User: The target is Protein Diedel from Drosophila melanogaster.

Target sequence: ECCTSRELVEFKMDRGDCEAVRAIENYPNGCEVTICADGVAQLGAYCGQGSCNIFGCNCDGGCLSGDWSQEFVRRNQQYGIQIIKVTRLPF

Starting antibody Fv, numbered sequentially along each chain: VH: QVELVQSGAEVKKPGESLKISCKGSGYTFTDRHIGWVRQAPGKGLEWMGIIDPKESLIRYSPSFQGQVTISADKSISTAYLQWSSLKASDTAMYYCATLGGNDYYYDYWGQGTLVTVSS VL: DIALTQPASVSGSPGQSITISCTGTSSDIRVLNYVSWYQQHPGKAPKLMIYDVSNRPSGVSNRFSGSKSGNTASLTISGLQAEDEADYYCSSEGSPETLIVFGGGTKLTVL

Model: All structures and binding effects here are computational predictions, with no experimental measurements behind them.

User: True or false: heavy-chain D52Y with light-chain D28H/R30M is predicted to weaken binding.

Model: False; predicted binding barely shifts. The changes remove charges from CDR-H2 and CDR-L1, but neither antibody docks convincingly, so there are no reliable contacts to compare. The starting design remains the parent.

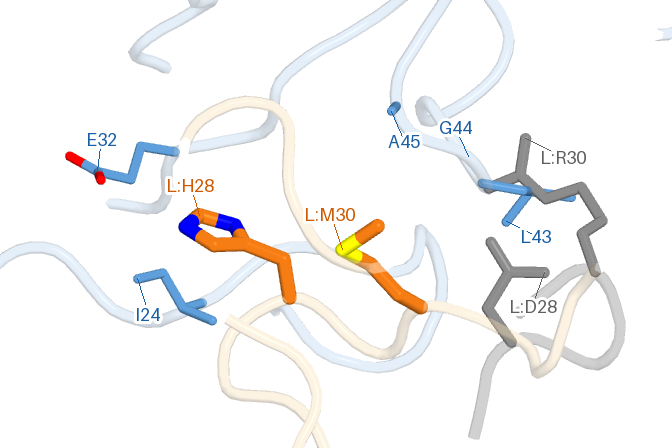
Light-chain D28H/R30M near target I24, E32 and L43, with the old binder laid onto the new pose (old side chains gray, new ones orange, target blue). The close-ups each come from a single predicted structure, whose polar contacts are dashed; the description keeps to bonds found in a majority of the models.

User: Does light-chain Y34L/L99P/I100G improve predicted binding?

Model: No, it's roughly neutral, and the parent stays. CDR-L1 loses an aromatic ring and CDR-L3 loses two branched hydrophobic side chains, but the antibody's placement remains too uncertain to interpret.

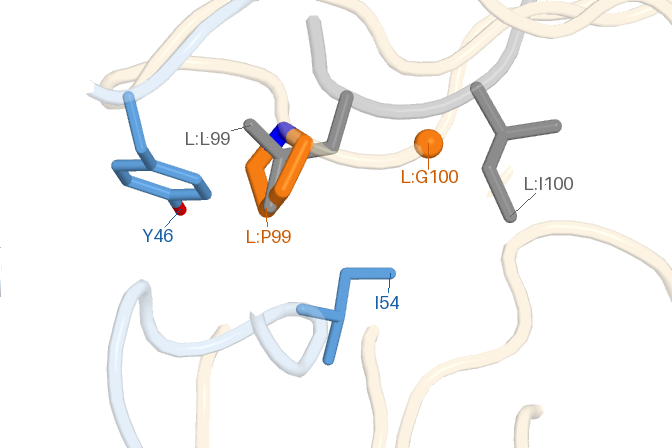
Light-chain L99P/I100G with target Y46 and I54.

User: Is heavy-chain N102R with light-chain R30G likely to gain or lose affinity?

Model: Likely to gain slightly, and this mutant becomes the parent. A definite pose now emerges. In CDR-H3, heavy-chain R102 hydrogen-bonds to target S51 and the backbone of target S51 and N58, and forms a salt bridge with target D60. Arginine's reach and charge plausibly suit this polar patch. Light-chain G30 makes no consistent contact, though its contribution cannot be separated out.

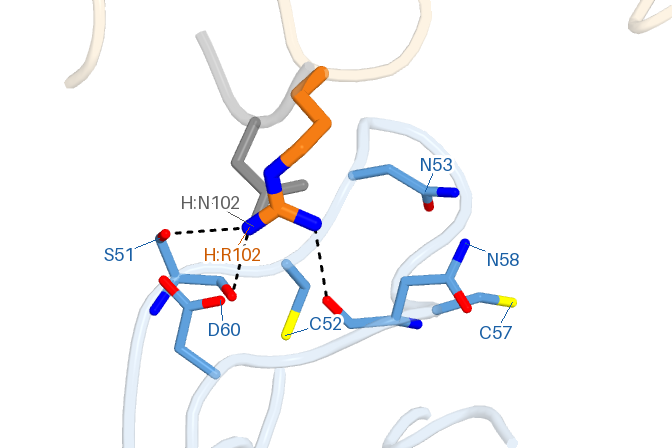
Heavy-chain N102R with target S51, N58 and D60.

User: True or false: heavy-chain L57M with light-chain V53D/E93F gives a weaker predicted binder.

Model: False, it is predicted to be far stronger and becomes the parent. In CDR-L3, light-chain E93 lies against target A45, whereas F93 reaches both A45 and Y46. An aromatic ring probably suits that largely nonpolar surface better than a carboxylate. In CDR-H2, heavy-chain M57 keeps leucine's contact with target F55 and adds target C57. Light-chain position 53, in CDR-L2, has no lasting contact either way. The gain belongs to the three changes together.

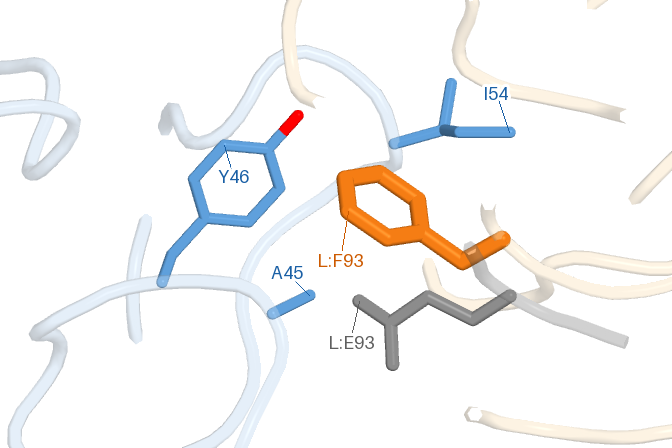
Light-chain E93F with target A45, Y46 and I54.

User: Does light-chain V31Y/T98F improve modelled binding?

Model: No, it's about neutral, so the parent stays. Light-chain Y31 meets target L43, which valine does not hold, while light-chain position 98 stays unengaged. Nearby contacts shift too, but the added packing brings no evident benefit.

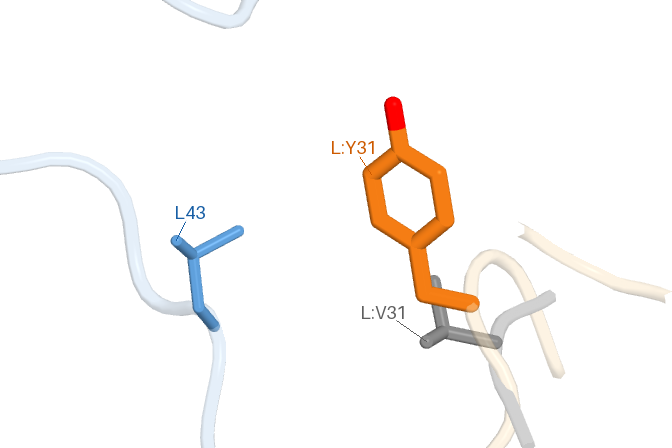
Light-chain V31Y with target L43.

User: Assess whether heavy-chain M57L/R102I with light-chain F93E is likely to gain or lose affinity.

Model: Likely to lose a great deal, and the mutant is dropped. It no longer settles into a reliable pose. Isoleucine cannot reproduce the side-chain hydrogen bonds and salt bridge of heavy-chain R102, and a charge replaces the light-chain ring on target A45 and Y46. The heavy-chain methionine that reaches target C57 also goes, so no single change can be blamed.

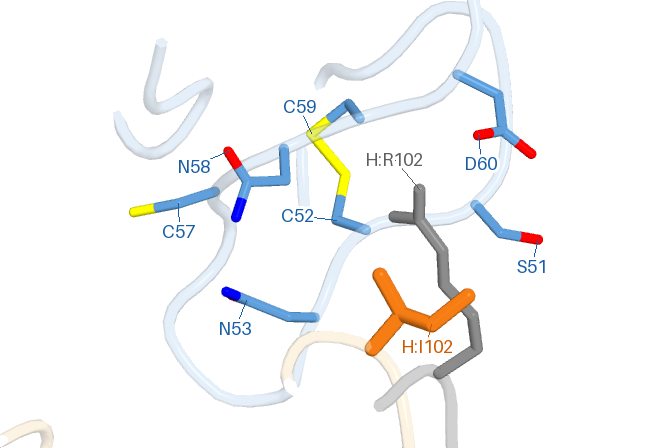
Heavy-chain R102I with target S51, N58 and D60.

User: True or false: heavy-chain R102V with light-chain P96L is expected to weaken binding.

Model: False; expected binding hardly moves, and the parent is kept. Heavy-chain V102 trades arginine's hydrogen bonds and salt bridge for packing against target S51. Light-chain L96 gives up proline's contact with target Y46 and only grazes target R6 and L89. New contacts may compensate, including a hydrogen bond from heavy-chain E55 to target N58. The salt bridge therefore looks dispensable.

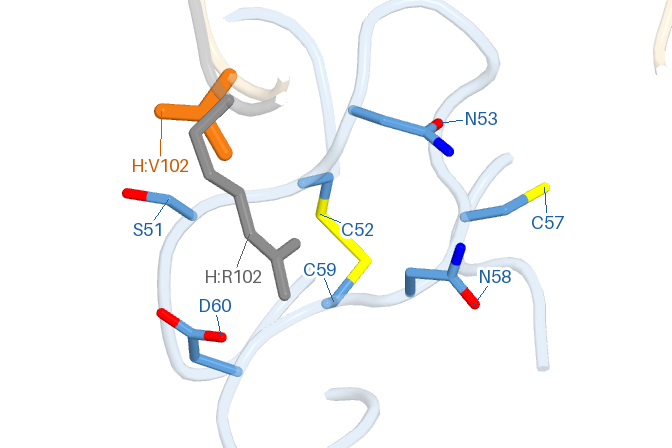
Heavy-chain R102V with target S51, N58 and D60.

User: Does heavy-chain R59I/G101T with light-chain F93V improve predicted binding?

Model: No, predicted binding is far worse, and the parent stays. Two marginal heavy-chain positions become more engaged: I59 rests on target I54 and F55, and T101 makes a backbone hydrogen bond to target N53. However, light-chain V93 loses the ring's contacts with target A45 and Y46, the pose shifts, and light-chain P96 also leaves target Y46. Both mutants that remove light-chain F93 fare very badly, which suggests that the ring matters, although each carries other changes.

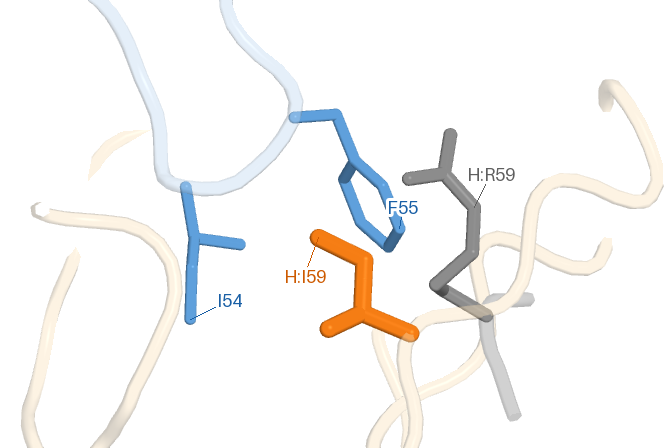
Heavy-chain R59I with target I54 and F55.

User: Is heavy-chain D103Y/Y104W with light-chain N33V likely to gain or lose affinity?

Model: Likely to lose affinity, so it is not kept. In CDR-H3, heavy-chain Y104 lies against target N53 and I54 and hydrogen-bonds to the backbone of target C52 and N53. Tryptophan covers target A45, Y46 and I54 but makes neither bond, so extra bulk may be a poor substitute for the hydroxyl. Heavy-chain position 103 only brushes target I54 before and after, while light-chain V33 turns asparagine's glancing contact into packing on target G44.

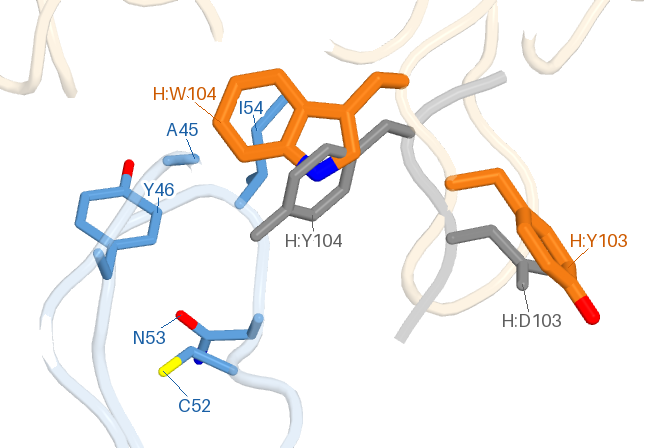
Heavy-chain D103Y/Y104W with target Y46, C52, N53 and I54.

User: True or false: heavy-chain M57E/R102Y/Y104N weakens predicted binding.

Model: True, it is predicted to be weaker, and the parent stands. Heavy-chain E57 keeps target F55 but loses target C57. Heavy-chain Y102 lies along target S51, C52 and N53, with a hydrogen bond to target D60 replacing the salt bridge. Heavy-chain N104 loses tyrosine's contacts, probably because it is too short, and the pose shifts. That loss is a plausible cause, though it is not isolated.

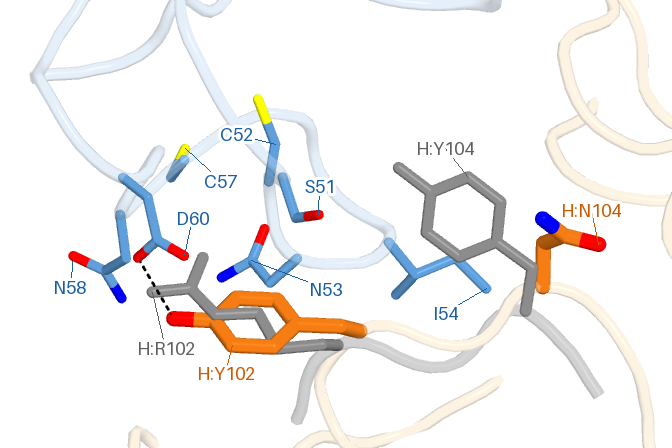
Heavy-chain R102Y/Y104N with target S51, C52, N53, I54 and D60.

User: Does heavy-chain M57V with light-chain I100S improve computed binding?

Model: No, computed binding worsens, and the parent is unchanged. Heavy-chain V57 still touches target F55 but misses target C57. Light-chain S100 loses isoleucine's contact with target I54, as might be expected of a small polar residue facing a hydrophobic one. Heavy-chain Y104 also lets go of target N53, and light-chain F93 of target A45.

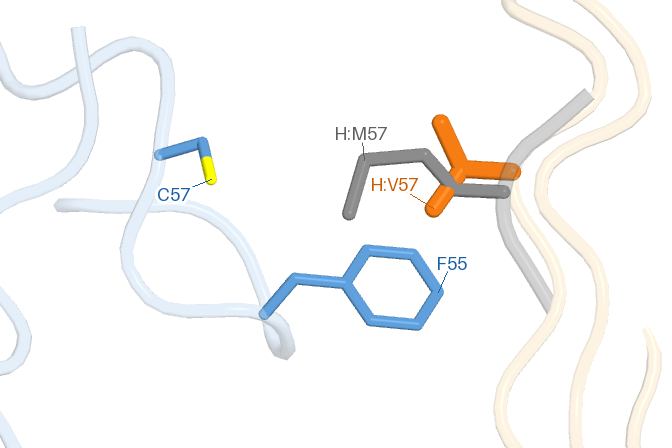
Heavy-chain M57V with target F55 and C57.

User: Assess the likely effect on affinity of heavy-chain I50W/D52V with light-chain L99F.

Model: A large loss is likely, and the mutant is discarded. In the parent, heavy-chain I50 and D52 of CDR-H2 sit against target F55, and light-chain L99 against target I54. The mutant has no dependable pose. The larger rings may crowd this hydrophobic pair, but there are no new contacts to confirm that.

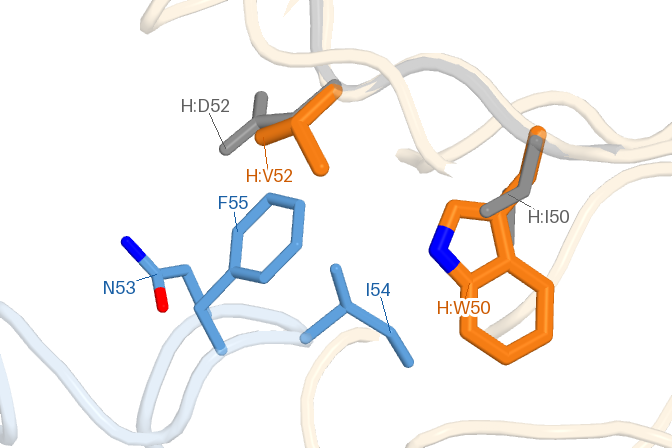
Heavy-chain I50W/D52V near target N53, I54 and F55, with the old binder laid onto the new pose.

User: True or false: heavy-chain H33M/D103F with light-chain N33S is predicted to weaken binding.

Model: True, predicted binding weakens, so the parent stays. In CDR-H1, heavy-chain M33 extends histidine's contact with target F55 to target N53 and I54. Heavy-chain F103, like aspartate, only skims target I54. Light-chain S33 loses asparagine's faint contacts with target L43, G44 and A45. With contacts also gained elsewhere, these differences do not readily explain the decline.

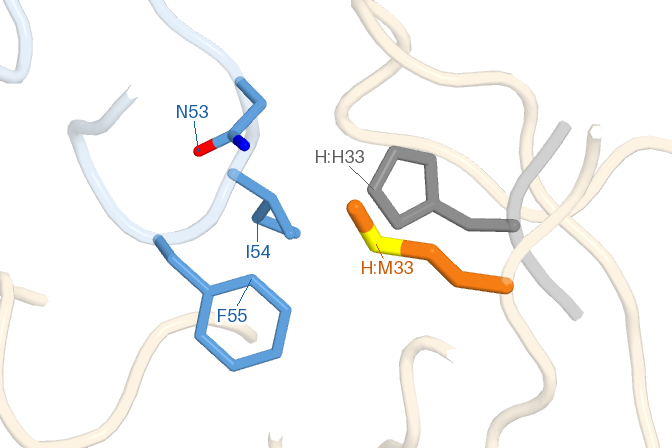
Heavy-chain H33M with target N53, I54 and F55.

User: Does heavy-chain M57L/R102Y with light-chain G30R improve predicted binding?

Model: Yes, predicted binding improves, and this mutant becomes the parent. Heavy-chain Y102 gives up the salt bridge and the bond to target S51, but keeps a hydrogen bond to the backbone of target N58 and lays its ring against target C52, N53 and N58. Heavy-chain L57 holds target F55 without reaching target C57. Light-chain R30 now brushes target R22, I24 and L43, while nearby light-chain N33 bonds to the backbone of target L43 and rests on target G44.

Heavy-chain R102Y also appears in the mutant with M57E/Y104N, so its accompanying changes seem to matter. Here heavy-chain Y104 is intact, though no one change can take the credit.

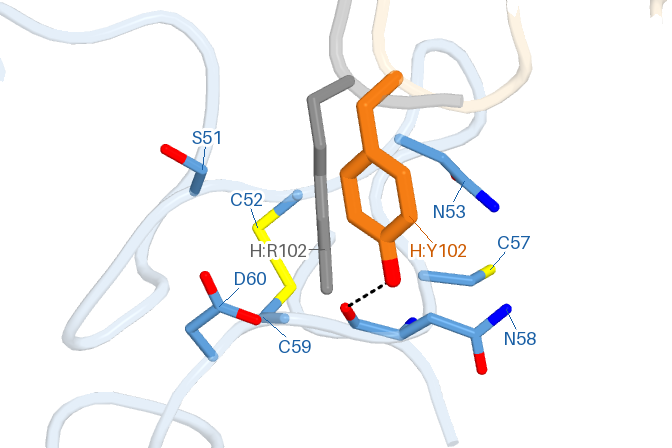
Heavy-chain R102Y with target C52, N53, N58 and D60.

User: Which design is best overall?

Model: The current parent: VH: QVELVQSGAEVKKPGESLKISCKGSGYTFTDRHIGWVRQAPGKGLEWMGIIDPKESLIRYSPSFQGQVTISADKSISTAYLQWSSLKASDTAMYYCATLGGYDYYYDYWGQGTLVTVSS VL: DIALTQPASVSGSPGQSITISCTGTSSDIRVLNYVSWYQQHPGKAPKLMIYDDSNRPSGVSNRFSGSKSGNTASLTISGLQAEDEADYYCSSFGSPETLIVFGGGTKLTVL

It differs from the start by heavy-chain N102Y and light-chain V53D/E93F, since heavy-chain L57 and light-chain R30 have reverted. It is predicted to bind far better than the start, with moderate confidence in the modelled interface.

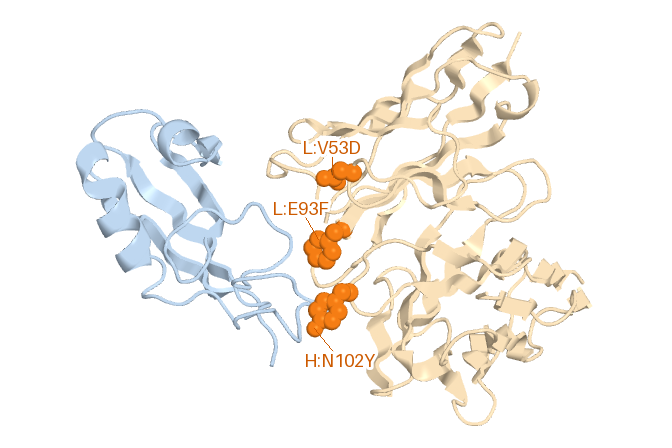
The whole final complex, with the target pale blue, the binder pale orange and side chains that differ from the start as orange spheres.

User: What does this target want from a binder?

Model: The predictions favor a snug, largely hydrophobic cradle around the target's loop residues I54 and F55. Heavy-chain H33, I50, D52, L57 and R59 surround target F55, while light-chain L99 and I100 supply aliphatic packing for target I54. Leucine or methionine serves at heavy-chain position 57.

They also favor three aromatic residues. Light-chain F93 covers target A45 and Y46, supported by light-chain Y34 and P96. Heavy-chain Y104 and Y102 combine ring packing with hydrogen bonds to the target backbone at C52, N53 and N58. Light-chain N33 adds a polar contact with the backbone of target L43, and a salt bridge to target D60 appears optional.

Because the changes come in groups, the cautions are inferences. The predictions argue against glutamate or valine at light-chain position 93, replacing heavy-chain Y104, putting a small polar residue at light-chain position 100, and crowding target I54 and F55 with larger rings.